The target was a MoaF-related domain-containing protein from Nocardia. Its site combined strand residues, among them aromatics and an arginine, with several loops, one rich in glycine.

Target sequence: MKRISTLVTATAVVALNLAGCSSATAGPETTPYGGHFIAKIDNGVVFDLRFTPDGKQLTYRYLAGGHGEETVDPVIAKVGGQTYLITWFEPKTGFTVSHVENYTDHKVDLTWSYTRPDGTHALDLHTATIETAE

Starting design, a 93-residue minibinder: MRAEIADVLAAARKVPSDPSDEAFKERADQLYNKLFAFYQKAKEKLVLENSDDPDLKRLAELAKEFMEVYEEDEERVAELRAEIIETAERLLA

Folding the sequences together gives this model.
Amino acid sequence: MKRISTLVTATAVVALNLAGCSSATAGPETTPYGGHFIAKIDNGVVFDLRFTPDGKQLTYRYLAGGHGEETVDPVIAKVGGQTYLITWFEPKTGFTVSHVENYTDHKVDLTWSYTRPDGTHALDLHTATIETAE
Amino acid sequence: MRAEIADVLAAARKVPSDPSDEAFKERADQLYNKLFAFYQKAKEKLVLENSDDPDLKRLAELAKEFMEVYEEDEERVAELRAEIIETAERLLA
Repeated sequence: MKRISTLVTATAVVALNLAGCSSATAGPETTPYGGHFIAKIDNGVVFDLRFTPDGKQLTYRYLAGGHGEETVDPVIAKVGGQTYLITWFEPKTGFTVSHVENYTDHKVDLTWSYTRPDGTHALDLHTATIETAE
Repeated sequence: MRAEIADVLAAARKVPSDPSDEAFKERADQLYNKLFAFYQKAKEKLVLENSDDPDLKRLAELAKEFMEVYEEDEERVAELRAEIIETAERLLA
């Protein structure tokens, strides 16, 4: 049996204000709620991604490799430290999109799922980089 | 490539032939996005696999021109739409 790392880091960030100096100045946690990001997909598409503070809406807009924008209703789940699974449906395109947005490593693993005109199903896998826009 | 060409054809057919139609811009945006995806993959196939398929080359050239003129010449975009449909139909026949 191989040794399994049981490094379960307690994810509760307890801000200890022992003199008003804490590691909070070293970079606050990045979350999608109220976030504004630039995602550069491995096929040359670049998206501007803007989430409302409550996370109930996401607007994606093409900056490169396409045109247009759409506001969608994502579902968001924290799946790790600064890593979130974000899934939405796009009424304008018929796509269902899932992103695993890792803000620590600046990576997205993503899928596009849609139905082709002949009724067959497409499921495309891509990777992207992601950065906070500001 | 068949899947990407079918996506292009379906998107192209949804664009109104009249650029003044209210739906033209949104549906043309969707065609643009399918052409971009097609063009990236077509470049790889034509170069890396040494393909000489004249209809594939033609569709790649049409996609390139469509994307180049997209914000400049709506009449040319509408003309290219028609040529894209014809070329994609030949490729899928």

Structures and effects on binding were all computed rather than measured. The binder's second helix faced target G44, V45, Y62, K92 and the G65–H67 loop, while its first helix met target Y114 and P117. Edits are always to the binder, and each candidate was made from and compared with the template, the best design up to that point.

## Candidate 1

As a result of A3V and E71D, predicted affinity fell. Binder A3, in the first helix, had grazed target R116, and loop residue E71 had rested against target H67. The candidate could not be placed reliably, and those modest contacts did not explain the decline.

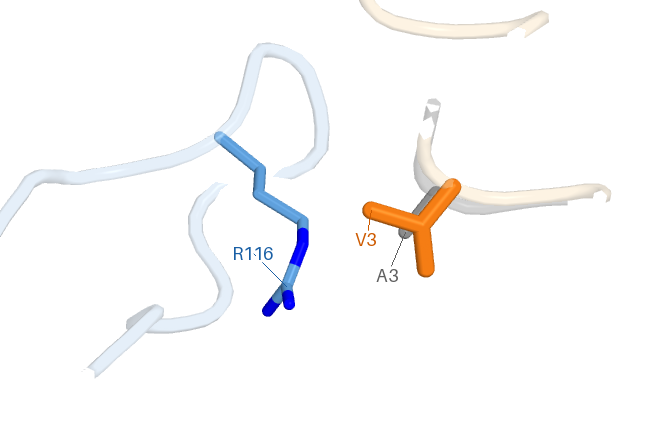
A3V beside target R116, with the old side chain gray, the new one orange and the target blue. Throughout, dashed lines are the polar contacts of just the one model drawn; a bond that most other predictions lack is treated as absent in the text.

## Candidate 2

Two edits were made, F36L and Y70E, and the predicted outcome was a steep decline. Binder F36, in the second helix, had covered target G44, V45 and G65, and loop residue Y70 had leaned on target H67. No dependable pose remained. Glycines expose backbone that a flat ring can cover, so losing either aromatic may have mattered.

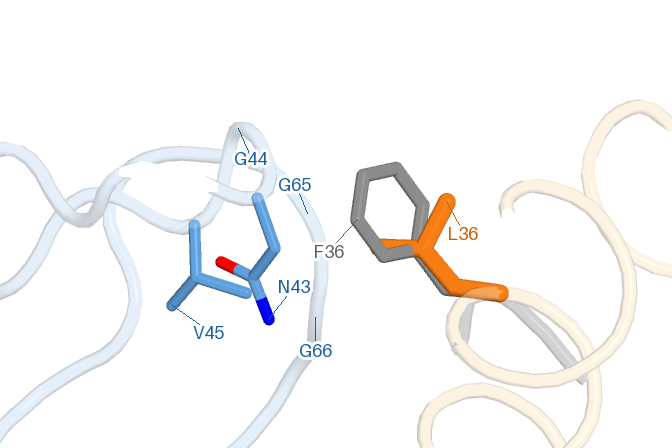
F36L laid onto the earlier pose, near target G44, V45 and G65.

## Candidate 3

Relative to the template, N33D greatly reduced predicted binding. Binder N33, in the second helix, had fitted against target Y62 and G66 and hydrogen-bonded to the H67 backbone. The new pose was uncertain. Aspartate keeps the shape but replaces an amide donor with a charge, which suggested that size alone was not enough.

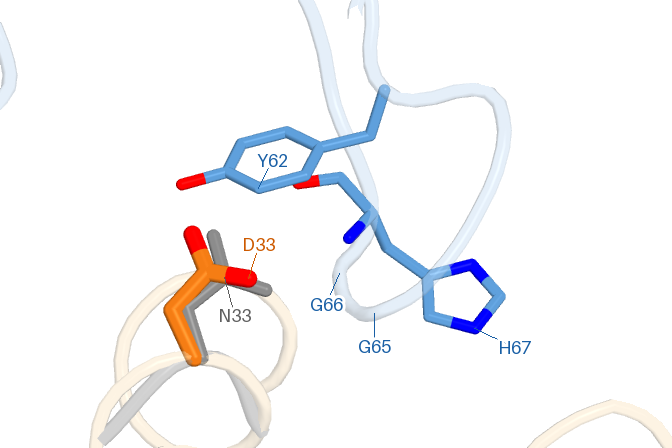
N33D laid onto the earlier pose, near target Y62, G66 and H67.

## Candidate 4

With K34D, modelled binding worsened sharply. Binder K34, in the second helix, had only brushed target F95 and Y114, yet the candidate had no reliable placement. A short carboxylate may suit that aromatic neighborhood or the helix poorly, though such light contacts did not account for the size of the loss.

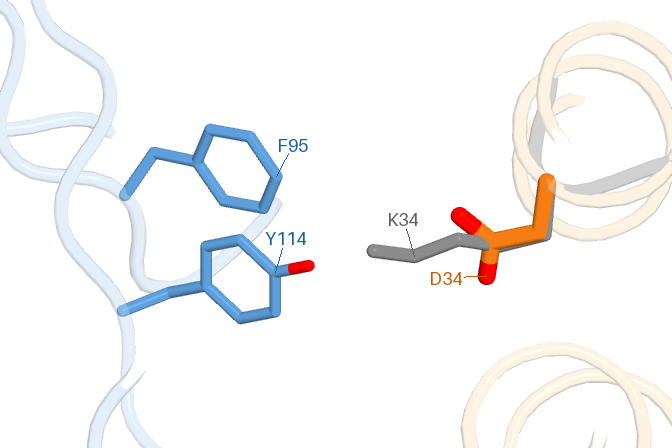
K34D laid onto the earlier pose, near target F95 and Y114.

## Candidate 5

D29E and F36V together cost much of the predicted affinity. Binder D29, in the second helix, had lain against target H67, and F36 over target G44, V45 and G65. The model found no convincing pose. Valine offers less surface than phenylalanine and favors helices less, but the longer acid could also have contributed.

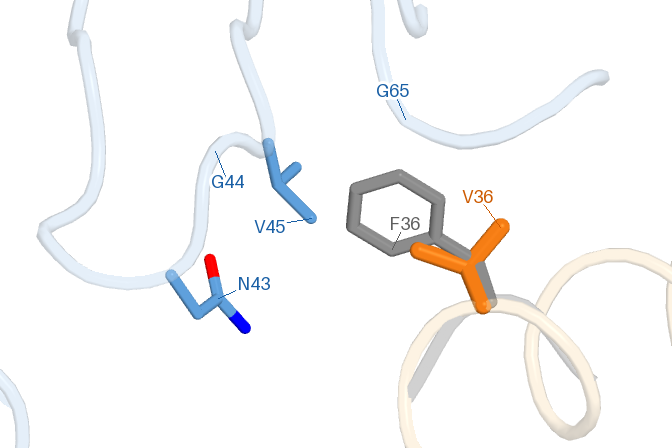
F36V laid onto the earlier pose, near target G44, V45 and G65.

## Candidate 6

The next edit was N33M, and the computed outcome was a large decline. Methionine could not reproduce the amide's hydrogen bonding to the backbone of target H67, and its placement was uncertain. Alongside N33D, this suggested a need for a compact, neutral, polar side chain.

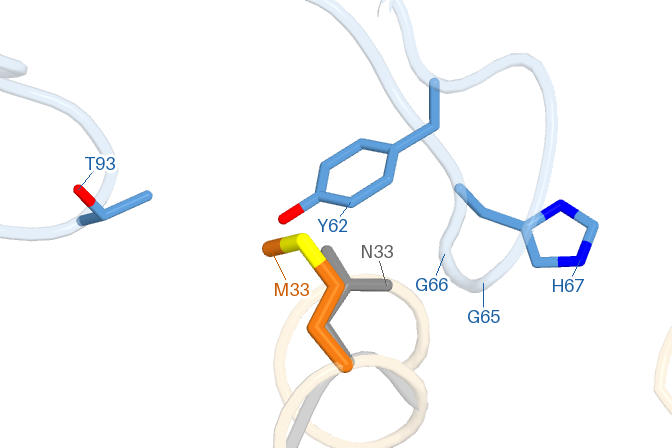
N33M laid onto the earlier pose, near target Y62, G66 and H67.

## Candidate 7

The E26Q and F36L variant reduced expected binding severely. Binder E26, in the second helix, had touched target K92, and glutamine removed its complementary charge. Leucine again replaced the ring over target G44, V45 and G65. No trustworthy pose emerged, and suspicion fell on the recurring F36 edit without isolating it.

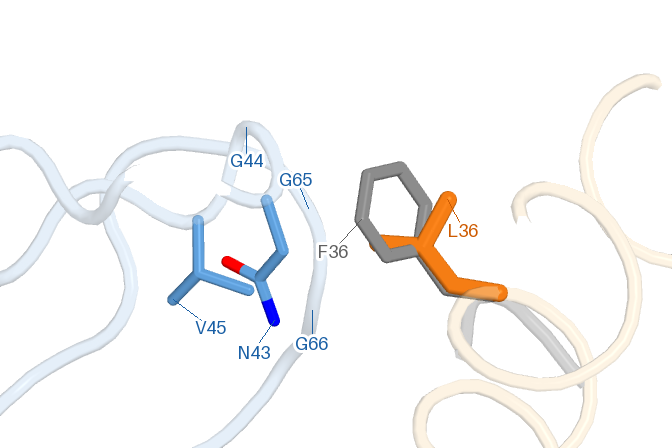
F36L laid onto the earlier pose, near target G44, V45 and G65.

## Candidate 8

For E26K with Q40E, predicted binding was far worse. The first edit put a positive charge opposite target K92, and the second added an acid where the second helix had skimmed target N43. Repulsion between the lysines was plausible, but the pose was unresolved and either edit could have been responsible.

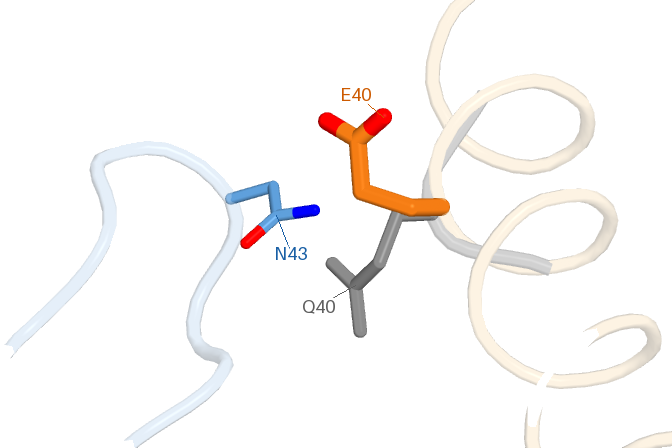
Q40E laid onto the earlier pose, near target N43.

## Candidate 9

As a result of A3D and N33R, modelled affinity dropped steeply. An acid at binder position 3 might have complemented target R116, but no reliable pose was found. Arginine was probably too large for the place N33 had held against target Y62, G66 and H67.

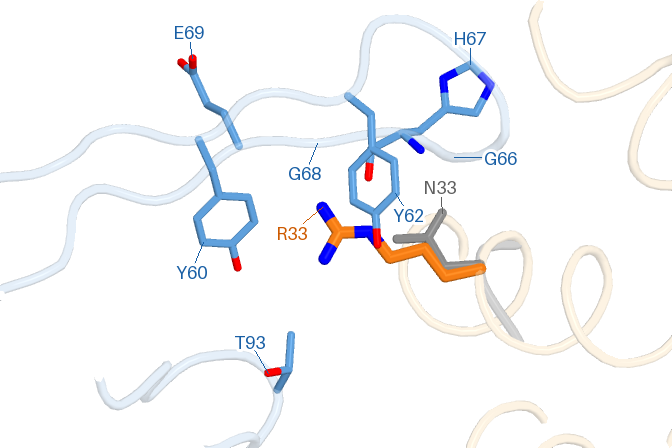
N33R laid onto the earlier pose, near target Y62, G66 and H67.

## Candidate 10

The binder received Y32N and F36Q, and the prediction was a major decline. Binder Y32 had covered target G66 and H67, one helical turn from F36 on target G44, V45 and G65. With amides replacing both rings, placement became uncertain, probably because a broad packing surface was gone.

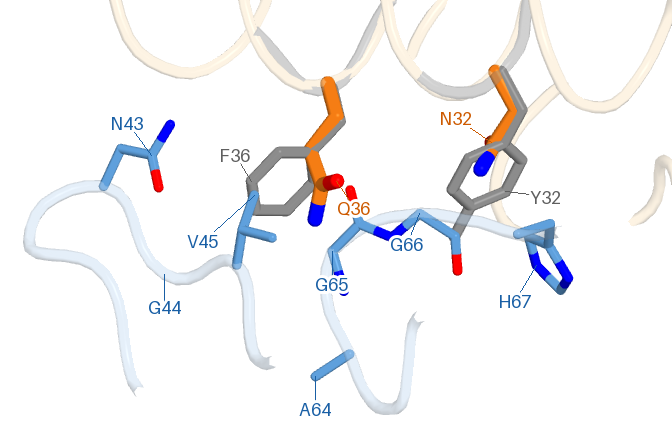
F36Q and Y32N laid onto the earlier pose, near target G44, V45 and G65–H67.

## Candidate 11

Against the template, E26R with N33D greatly weakened predicted binding. Arginine reversed the charge facing target K92, and aspartate removed the amide beside target H67. The pose was again unreliable. N33D had done comparable damage alone, so little could be learned about E26R.

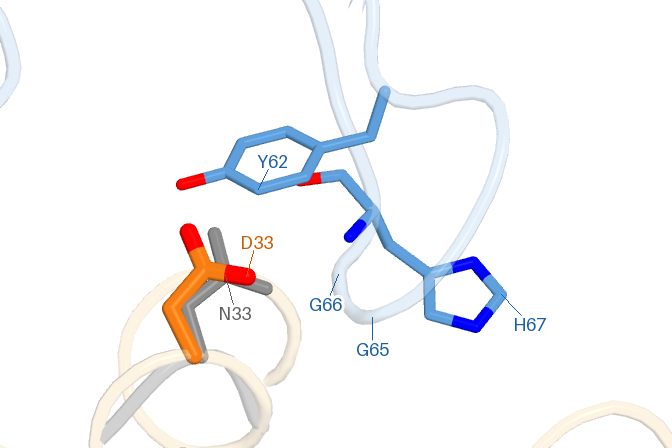
N33D laid onto the earlier pose, near target Y62, G66 and H67.

## Candidate 12

With A6M, predicted binding improved. Binder A6, in the first helix, had only just reached target P117, whereas methionine settled against target D118. The longer, flexible side chain probably added packing at the edge of the site. This candidate became the template.

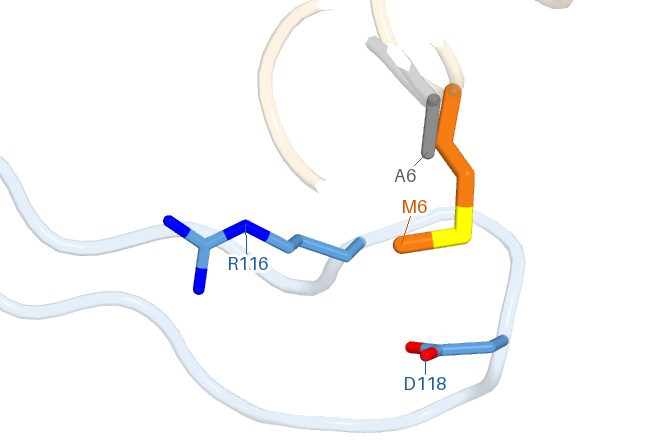
A6M beside target R116 and D118.

## Candidate 13

F24Y and L46G together brought a gain in computed affinity. Neither binder position, 24 in the second helix or 46 in a loop, touched the target consistently before or after, and the contact of binder E71 with target H67 faded. The contacts did not explain the gain, which may have come through the binder's own fold. Both edits were carried forward.

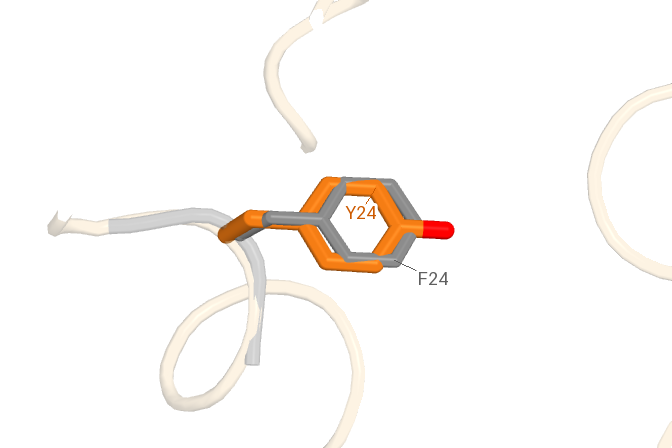
F24Y, with no target residue close enough to be drawn.

## Candidate 14

Q40R and E71F were introduced, and the predicted outcome was a sharp decline. Binder Q40 and E71 had made only glancing contact with target N43 and H67, respectively. The candidate could not be placed with confidence. The bulkier replacements may have crowded the interface, but the contacts identified no cause.

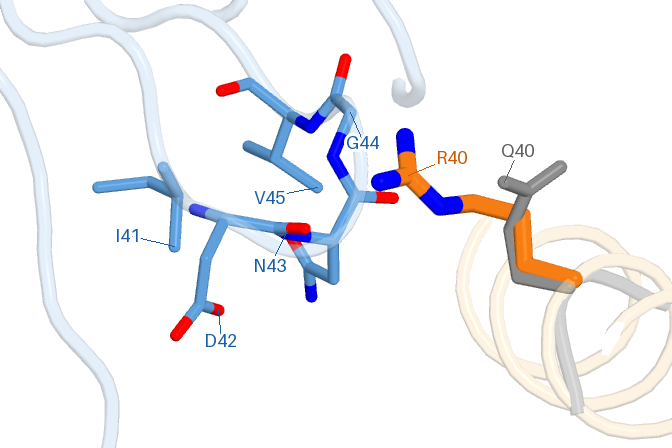
Q40R laid onto the earlier pose, near target I41–V45.

## Candidate 15

The D7E and E26D variant improved modelled binding. In the first helix, binder position 7 traded a hydrogen bond to target Y114 for packing against target P117. At binder position 26, simple contact with target K92 became a salt bridge, perhaps because the shorter acid placed its charge better. Either edit could have supplied the gain, and both entered the template.

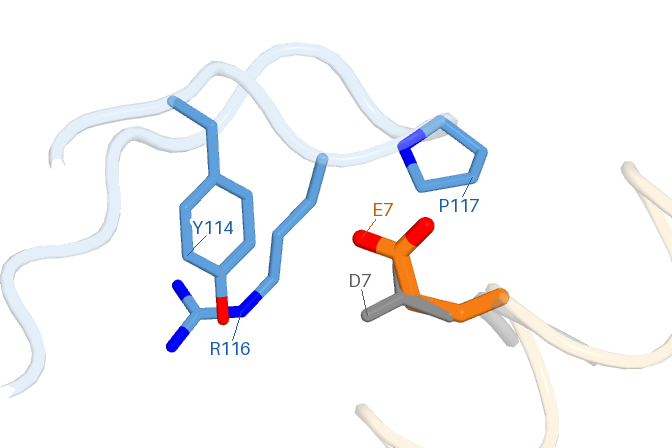
D7E beside target Y114, R116 and P117.

## Candidate 16

With A28R, predicted binding held about level. Neither alanine nor arginine at this second-helix position kept contact with the target, which probably explained the tolerance for a large charged side chain. The edit was not kept.

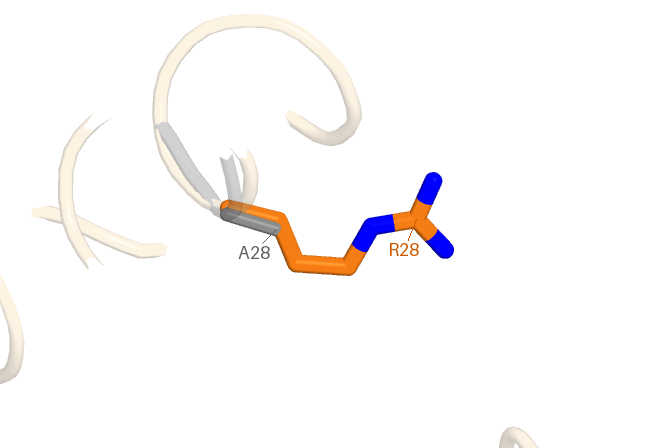
A28R, with no target residue close enough to be drawn.

## Candidate 17

As a result of A3I and E71D, expected affinity was neither gained nor lost. Binder I3 pressed against target R116, which alanine had only grazed, while position 71 stayed marginal at target H67. Binder M6 gained contact with target R116 and P117, and binder E7 hydrogen-bonded to target Y114. These additions brought no net benefit, and the template was unchanged.

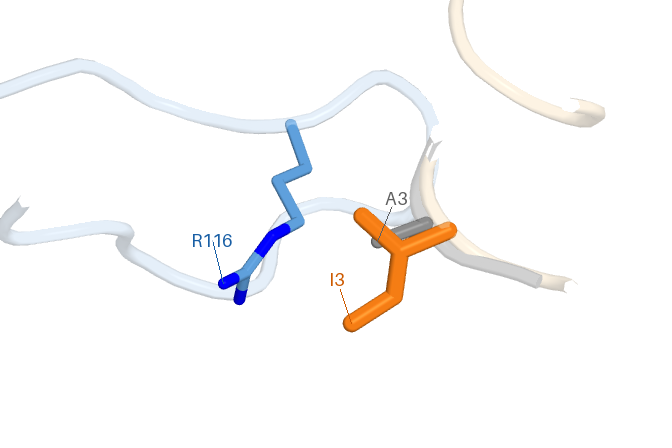
A3I beside target R116.

## The final design

Candidate 15 was best overall, carrying A6M, D7E, F24Y, E26D and L46G. It had a confidently modelled interface and was predicted to bind far better than the start.

Final sequence: MRAEIMEVLAAARKVPSDPSDEAYKDRADQLYNKLFAFYQKAKEKGVLENSDDPDLKRLAELAKEFMEVYEEDEERVAELRAEIIETAERLLA

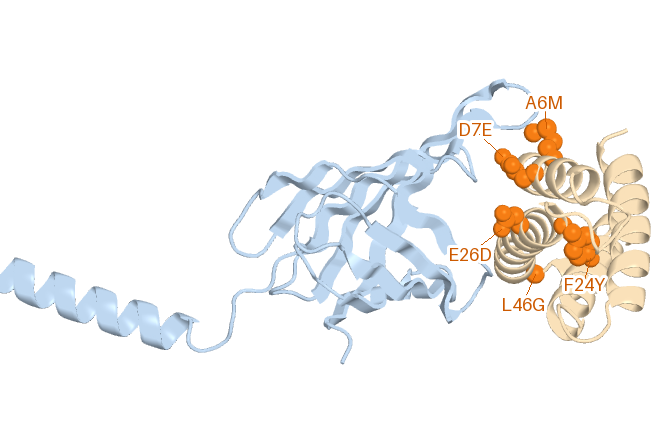
The final complex, with the target pale blue, the binder pale orange and side chains that differ from the start as orange spheres.

## What the target wants

The predictions favored an intact second helix, above all the small neutral amide of binder N33 against target Y62, G66 and H67. They also favored rings at binder positions 32 and 36 over the glycine-rich surface, although these were never edited alone. Binder D29 and Y70 lay against target H67, and binder Q30 hydrogen-bonded to the backbone of target K92, whose charge was met by an aspartate at binder position 26.

On the first helix, the predictions favored methionine at position 6 reaching target D118, the only gain traced to a single edit. Binder E7 and A10 sat against target P117, while extra contact from position 3 came with no advantage.

The edits to avoid, by these predictions, were charged or long side chains at binder position 33 and aspartate at 34. Candidates that removed the F36 ring, removed the acid at 26 or put a charge at 40 also fared much worse, though always alongside a second edit.